The binder, an antibody Fv, covers a mostly helical surface of the anti-sigma F factor antagonist from Bacillota. Methionines and isoleucines give this surface a hydrophobic patch, accompanied by serines, several lysines, an arginine and a few loop residues.

Target sequence: MQLDFKVKNESLLVNFNGELDHHTAKYVRDKIDEAYADHNTNNIVIDLNNLNFMDSSGIGLLMGRYKIVTQKGGNLSIINVSPRVEKILKMSGILKIVNILDTDQADKFLRE

Starting design: VH: QITLKESGPTLVKPTQTLTLTCTVSGFLLASSQMHWIRQPPGKALEWLGVIIGPEFMSYNAAFMSRLTITKDNSKNQVVLTMNNMDPVDTATYYCARFDNDQLGLLYWGQGTLVTVSS VL: DIQMTQSPSSLSASVGDRVTITCKASQDILDLLAWYQQKPGKAPKLLIYDASIRATGVPDRFSGSGYGTDFTFTISSLQPEDIATYFCQQLYDIPWTFGQGTKLEIK

Modelled complex:
């Protein structure tokens, strides 16, 4: 698992590369929390374009970051999710509170 | 080998609190999505809720006011607590593990019948 | 909540018969539907997920189809060991909900 970070317009963009499971979840959580604190952004945008696999540890990680961001008054959003990962997210119930941005919404957000 | 086993009282009086423990082995509980389901005698299965981690639980709204699900990864246990039991809550209670590859409840415990009566 | 209406509620058939069970969702659930077999005194066993994909180790006489609201489960050639109750389940939205079941008996 490798993470790429980019700051745009009060948002921390996090690009996931590889697999998000119980073996990688602690590393991913620690790196996101460090980057979020260091850049002092309001929002987090998770880019899943290069995510090969996600299990329930990944759902827990996303939910933990959602709670942290919303306590600060920001939002957590997801982009570029595969159909399989979207099914997993939908079935878990997390999409009732975390939004997947469509291509137009994501492009508008990232261009600023 | 993956195993799940429900344990707890089989008889509960009305208004009492039910506590059931699902003890698991053969997989990492910390990375698992664990569900509780019940089946009243001769009736359809009812989904009660899910716990994914200590930070994410989701409950069926019909039960959420009296239902708590917790997870102790060090003990390999998932615990169901249901307050204010009523005779209509008489059912077989199952714990089950969701499978991320086969997108369903692939692994089930044997179930435990809980009877609620005076 | 999404209601799952299953039919028939009971069915009697002979060994070798083709058996068909239907399940209707009260709203579009895509293909997020599973089928289970439950024998008396036992926990449910997952047979089909994603409406049409057999779970590991499930015989190929079991199949499923459908998308949206209307789903079908088929046993192509009924065997004596297939005596059970069969349930559909939607996994589209919580609370997850199950059909009332179809009790299958051998003539």
């Amino acid at each position: 698992m490798q993470l790429d970070f980019k700051v745009k317009n009060e948002s921390l963009l996090v690009n996931f590369n590889g697999e998000l499971d119980h073996h990688t979840a602690k590393y991913v959580r620690d790196k996101i929390d460090e980057a979020y604190a260091d850049h002092n952004t309001n929002n987090i945008v998770i880019d899943l374009n290069n995510l090969n696999f996600m299990d329930s540890s990944g759902i827990g990680l996303l939910m933990g970051r959602y709670k942290i961001v919303t306590q600060k008054g920001g939002n957590l959003s997801i982009i570029n999710v595969s159909p399989r990962v979207e099914k997993i997210l939908k079935m878990s119930g997390i999409l009732k509170i975390v939004n997947i941005l469509d291509t137009d919404q994501a492009d508008k957000f990232l261009r600023e | 080998q993956i195993t799940l086993k429900e344990s707890g009282p089989t008889l509960v009086k009305p208004t009492q609190t039910l506590t059931l423990t699902c003890t698991v082995s053969g997989f990492l509980l910390a990375s698992s999505q664990m569900h509780w389901i019940r089946q009243p005698p001769g009736k359809a299965l009812e989904w009660l809720g899910v716990i994914i981690g200590p930070e994410f639980m989701s409950y069926n709204a019909a039960f959420m006011s009296r239902l708590t699900i917790t997870k102790d990864n060090s003990k390999n246990q998932v615990v169901l607590t249901m307050n204010n039991m009523d005779p209509v809550d008489t059912a077989t209670y199952y714990c089950a593990r969701f499978d991320n590859d086969q997108l369903g409840l692939l692994y089930w415990g044997q179930g435990t019948l809980v009877t609620v009566s005076s | 909540d999404i209601q799952m209406t299953q039919s028939p509620s009971s069915l009697s058939a002979s060994v070798g018969d083709r058996v068909t069970i239907t399940c209707k969702a009260s709203q579009d659930i895509l293909d997020l539907l599973a089928w289970y077999q439950q024998k008396p005194g036992k926990a449910p066993k997952l047979l089909i997920y994603d409406a049409s994909i057999r779970a590991t180790g499930v015989p190929d006489r079991f199949s499923g189809s459908g998308y949206g609201t209307d789903f079908t489960f088929t046993i192509s050639s009924l065997q004596p060991e297939d005596i059970a109750t069969y349930f559909c389940q939607q996994l589209y939205d919580i609370p997850w909900t199950f059909g009332q079941g179809t009790k299958l008996e051998i003539k």

All structures and binding effects here are computed predictions, not measurements. Numbering runs sequentially along each chain, without an antibody numbering scheme. Binder residues are marked VH or VL, and unmarked residues belong to the target. Each variant is compared with the parent sequence, the best design up to that point.

## Variant 1: VL position 32

If L to D at VL position 32 is tested, it is predicted to come out ahead of the parent sequence. The CDR-L1 leucine rests against K87 and M91. Aspartate keeps the M91 contact and forms salt bridges with K87 and K90, so charge pairing probably explains the gain. Elsewhere, VH Q33 gains a hydrogen bond to the M91 backbone, and VH F56 reaches G93 and I94. The mutation is kept.

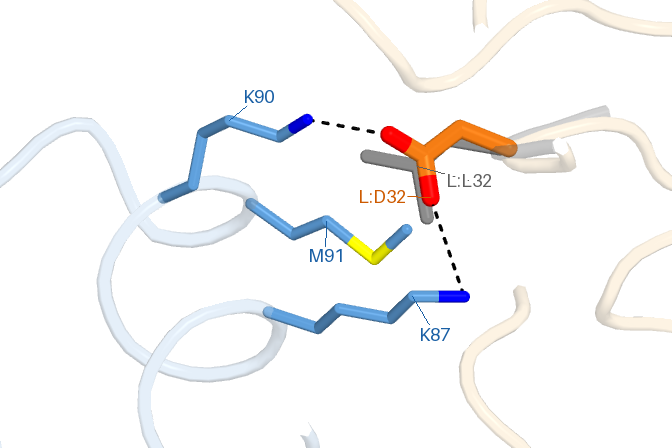
L to D at VL position 32, with the old side chain gray, the new one orange, and target K87, K90 and M91 blue. The close-ups each come from a single predicted structure, whose polar contacts are dashed; only those that persist from model to model count as bonds in the text.

## Variant 2: VL position 50

Modelled in complex with the target, the variant with D to Y at VL position 50 appears to be a weaker binder. In CDR-L2, a salt bridge to K87 gives way to simple packing, while VH Q33 and VH L103 lose their M91 contacts. An aromatic ring seems a poor substitute for a charge beside this lysine. Aspartate stays.

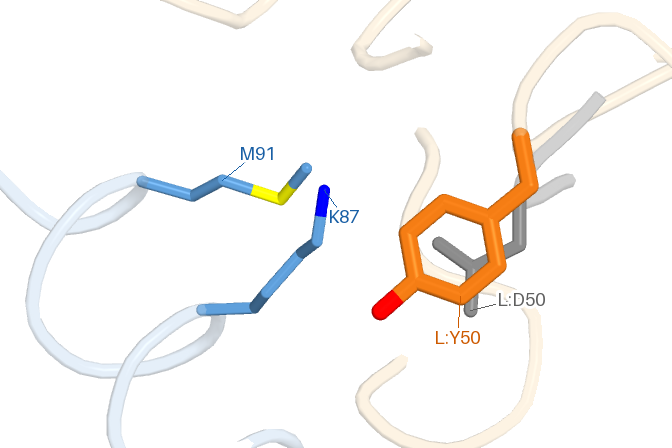
D to Y at VL position 50, with target K87 and M91.

## Variant 3: VH position 103

With L to N at VH position 103, the Fv is predicted to bind less tightly than the parent sequence. The CDR-H3 leucine lies against K87 and M91, whereas asparagine only grazes K87. The binder shifts, bringing VH V50 and VH I52 onto M91 and moving VH F56 from G93 and I94 to G60. A polar amide probably cannot replace leucine's nonpolar packing, and the mutation is dropped.

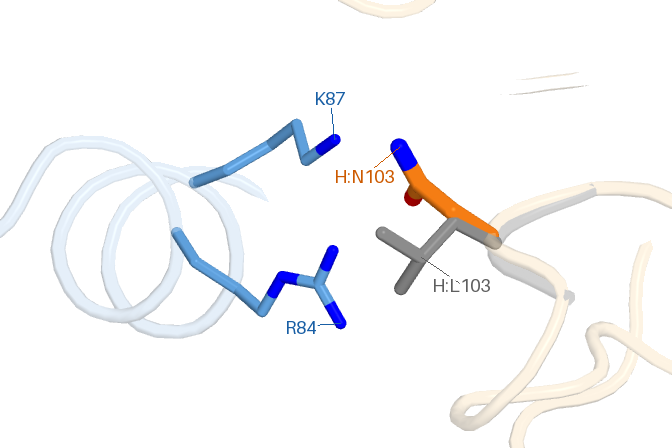
L to N at VH position 103, with the old binder overlaid on the new pose beside target R84 and K87.

## Variant 4: VH position 31

Under S to G at VH position 31, interaction with the target is expected to be essentially unaffected. The CDR-H1 serine only brushes S56 and S57, and glycine touches these, H22 and D55 just as lightly. VH A30 gains contact with H22, while VH Q33 loses its bond to the M91 backbone. The serine side chain seems to contribute little, and the parent sequence stands.

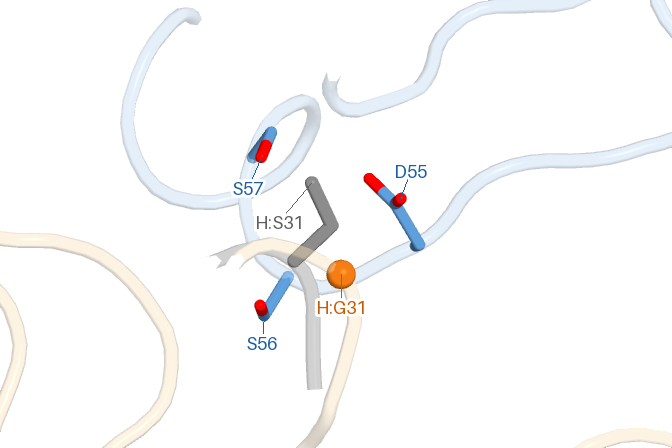
S to G at VH position 31, with the old binder overlaid on the new pose beside target D55, S56 and S57.

## Variant 5: VH position 33

The variant with Q to M at VH position 33 behaves as an improved binder in the prediction. This CDR-H1 position trades a hydrogen bond to the M91 backbone for packing against S92, and VH L103 loses contact with M91. A flexible nonpolar chain may suit the hydrophobic patch better than an amide, which is costly to remove from water. Methionine is carried forward.

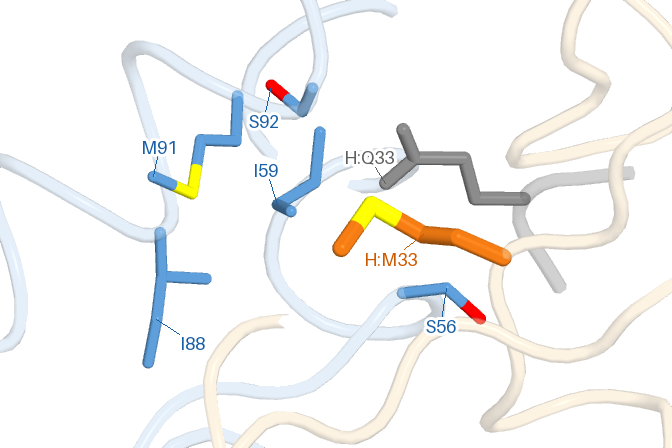
Q to M at VH position 33, with target S56, I59, I88, M91 and S92.

## Variant 6: VH position 31

If S to P at VH position 31 is tested, it is expected to fall behind the parent sequence. Proline preserves the D55 packing and S56 hydrogen bonds that serine now makes. However, the backbones of VH A30 and VH S32 lose their bonds to S57 and S56, respectively, suggesting that the rigid ring distorts the loop. Serine stays.

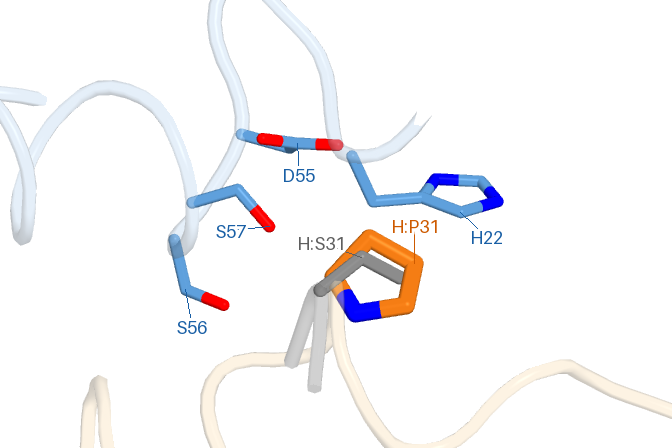
S to P at VH position 31, with target H22, D55, S56 and S57.

## Variant 7: VH position 98

Modelled on the target, the variant with F to Y at VH position 98 looks like a far weaker binder. Either CDR-H3 ring contacts M91, but with tyrosine, VH A30 and VH S31 lose backbone bonds to S57 and S56, and VH M33 leaves S92. The added hydroxyl may not fit, displacing CDR-H1. The mutation is discarded.

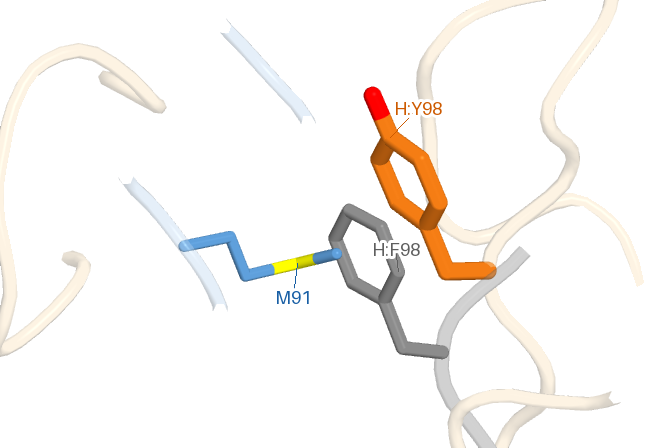
F to Y at VH position 98, with target M91.

## Variant 8: VH position 101

With D to M at VH position 101, predicted binding is about as tight as for the parent sequence. This CDR-H3 residue keeps its backbone hydrogen bond to R84 and exchanges a salt bridge for packing along that arginine. The new contact may offset the lost charge. Aspartate remains.

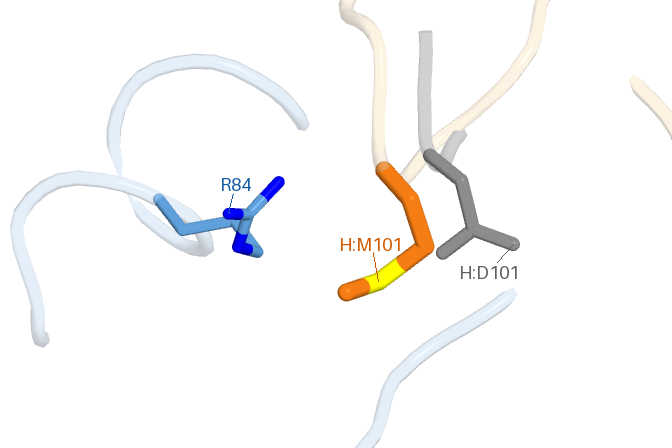
D to M at VH position 101, with target R84.

## Variant 9: VH position 52

Under I to V at VH position 52, interaction with the target is predicted to be favoured. Valine retains the CDR-H2 contacts with S56, I59 and S92, and its backbone gains a hydrogen bond to S56. Being one carbon smaller, it may let the loop settle closer. Valine joins the parent sequence.

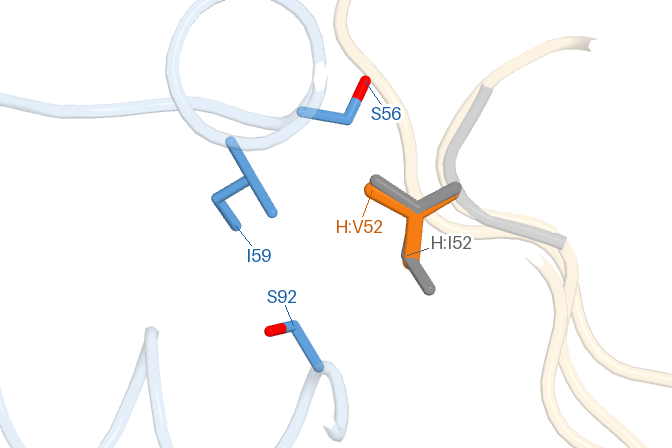
I to V at VH position 52, with target S56, I59 and S92.

## Variant 10: VL position 96

The variant with W to H at VL position 96 is modelled as an improved binder. Both CDR-L3 rings lie against M91, but histidine also hydrogen bonds to the backbones of K90 and M91. VH M33 gains packing with I59 and M91, and VH H35 with M91, while VH F56 leaves G93 and VL D32 leaves M91. The smaller ring plausibly makes room while satisfying polar backbone groups. Histidine is kept.

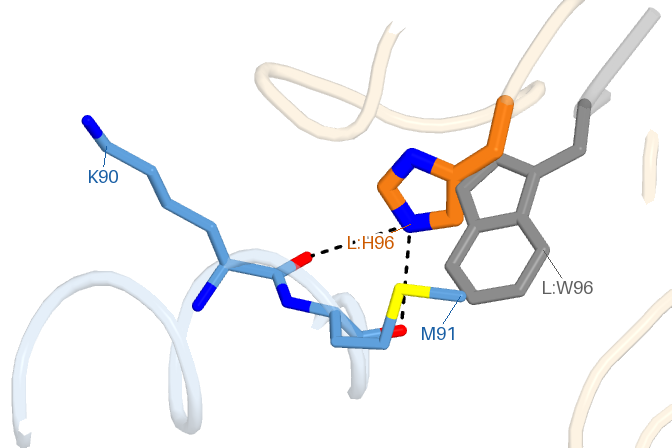
W to H at VL position 96, with target K90 and M91.

## Variant 11: VH position 31

If S to A at VH position 31 is tested, it is predicted to finish level with the parent sequence. Alanine holds the D55 contact and a backbone hydrogen bond to S56, though the bond between their main chains disappears. As with glycine, the hydroxyl looks dispensable. The mutation is not adopted.

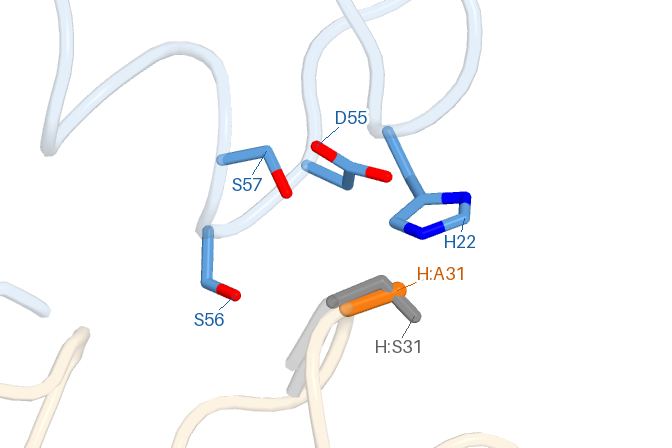
S to A at VH position 31, with target H22, D55, S56 and S57.

## Variant 12: VH position 53

In the modelled complex, G to T at VH position 53 seems to give a stronger binder. The CDR-H2 glycine has no consistent target contact, threonine only skims S56 and G60, and VH E55 loses its backbone bond to K67. These contacts do not explain the gain, although threonine might steady the loop. It is carried forward.

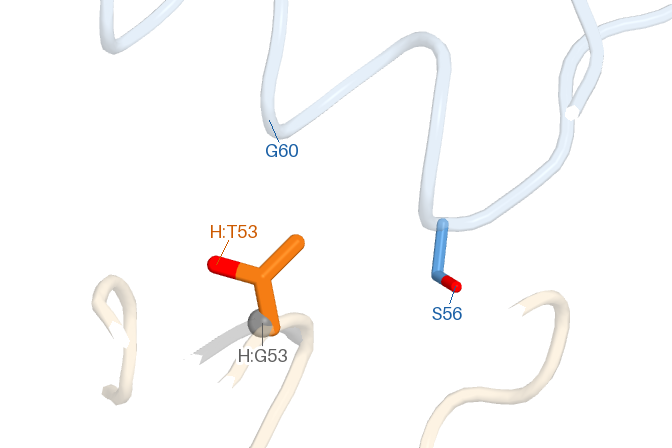
G to T at VH position 53, with target S56 and G60.

## Variant 13: VL position 93

With D to E at VL position 93, the Fv is expected to bind about as tightly as the parent sequence. The CDR-L3 salt bridge with K96 fades to a glancing contact, which suggests that this pairing adds little. Aspartate stays.

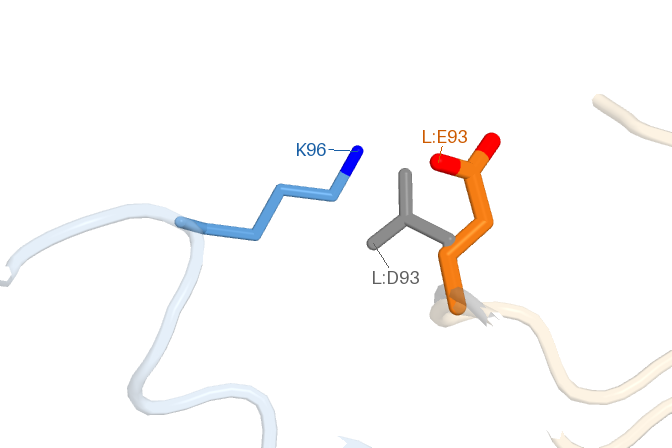
D to E at VL position 93, with target K96.

## Variant 14: VL position 91

Under L to I at VL position 91, the computed interaction is about the same. Both isomers meet M91 from CDR-L3, so nonpolar bulk apparently serves with either branching pattern. Leucine remains.

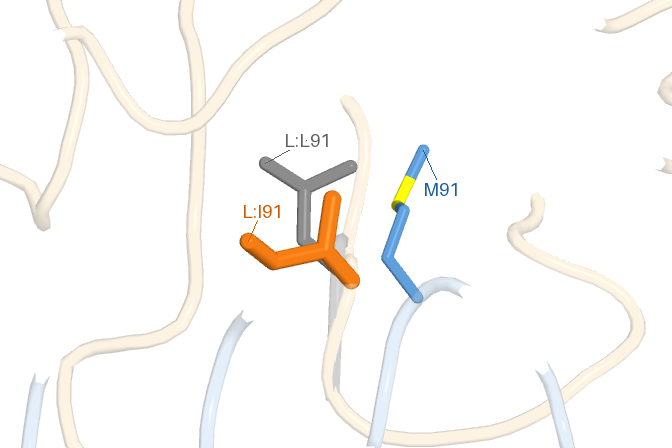
L to I at VL position 91, with target M91.

## Variant 15: VH position 30

The variant with A to E at VH position 30 is predicted to behave like the parent sequence. Either residue bonds to S56 through the CDR-H1 backbone, which probably makes the side chain unimportant. Alanine is retained.

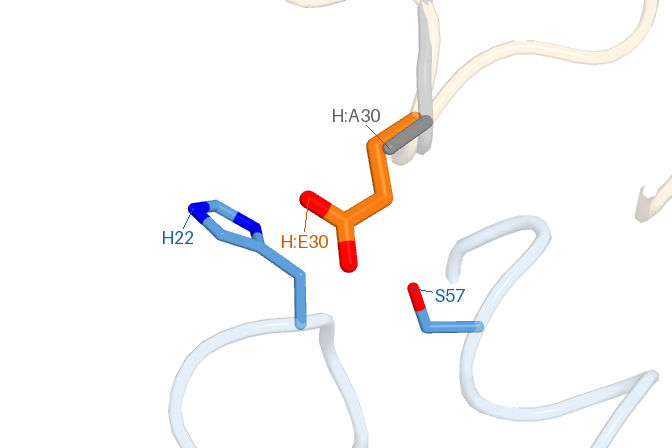
A to E at VH position 30, with target H22 and S57.

## Variant 16: VH position 98

If F to N at VH position 98 is tested, it is expected to come out even with the parent sequence. Asparagine still contacts M91, although VL L91 no longer does. An aromatic ring appears unnecessary, consistent with tyrosine simply being too long. Phenylalanine stays.

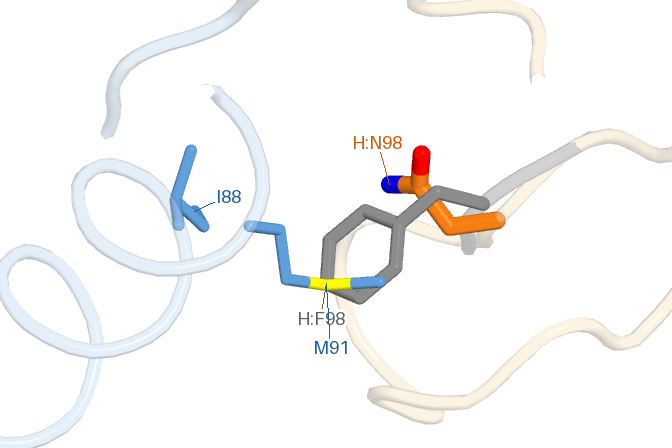
F to N at VH position 98, with target I88 and M91.

## Variant 17: VH position 100

Modelled with the target, the variant with N to I at VH position 100 seems no different as a binder. Isoleucine keeps the CDR-H3 contacts with F53 and I88 and the backbone bond to R84, and adds packing against D55. Nonpolar contact with a charged residue may offer little. The parent sequence is unchanged.

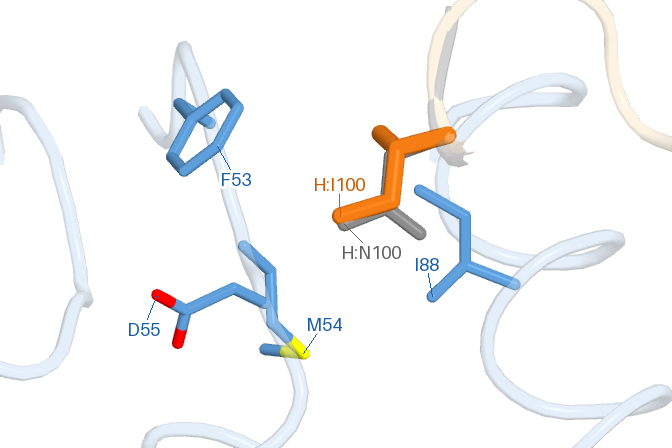
N to I at VH position 100, with target F53, M54, D55 and I88.

## Variant 18: VH position 98

With F to H at VH position 98, predicted binding roughly matches that of the parent sequence. Histidine sits against M91 as phenylalanine does, again suggesting that polarity is tolerated in a compact side chain. The mutation is not kept.

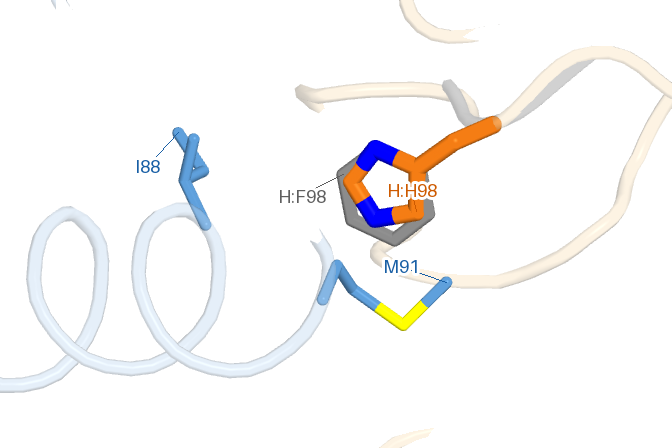
F to H at VH position 98, with target I88 and M91.

## Final sequence and target preferences

The best design carries Q to M at VH position 33, I to V at VH position 52, G to T at VH position 53, L to D at VL position 32 and W to H at VL position 96. Its predicted binding is far better than that of the starting design, and its interface is modelled with confidence.

Final design: VH: QITLKESGPTLVKPTQTLTLTCTVSGFLLASSMMHWIRQPPGKALEWLGVIVTPEFMSYNAAFMSRLTITKDNSKNQVVLTMNNMDPVDTATYYCARFDNDQLGLLYWGQGTLVTVSS VL: DIQMTQSPSSLSASVGDRVTITCKASQDILDDLAWYQQKPGKAPKLLIYDASIRATGVPDRFSGSGYGTDFTFTISSLQPEDIATYFCQQLYDIPHTFGQGTKLEIK

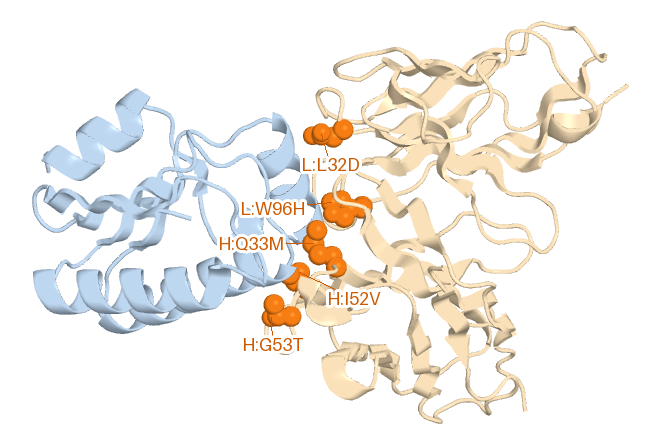
The whole final complex, with the target pale blue, the binder pale orange and side chains that differ from the start as orange spheres.

The predictions favour close packing around M91 and the neighbouring I59, I88 and S92. This means methionine at VH 33, a compact valine at VH 52, and a histidine at VL 96 that can bond to the target backbone. VL 91 accepts leucine or isoleucine, and VH 98 accepts phenylalanine, histidine or asparagine. VH F56 extends the packing to M63, I94 and I97, though no variant probes it.

Around K87 and K90, the predictions favour aspartates at VL 32 and VL 50, with leucine at VH 103 alongside. S56 is held through the binder's backbone, with serine, alanine or glycine acceptable at VH 31 and threonine preferred to glycine nearby at VH 53. VH 30, VH 100, VH 101 and VL 93 tolerate the mutations tried. The predicted choices to avoid are proline at VH 31, asparagine at VH 103, tyrosine at VL 50 and, above all, tyrosine at VH 98.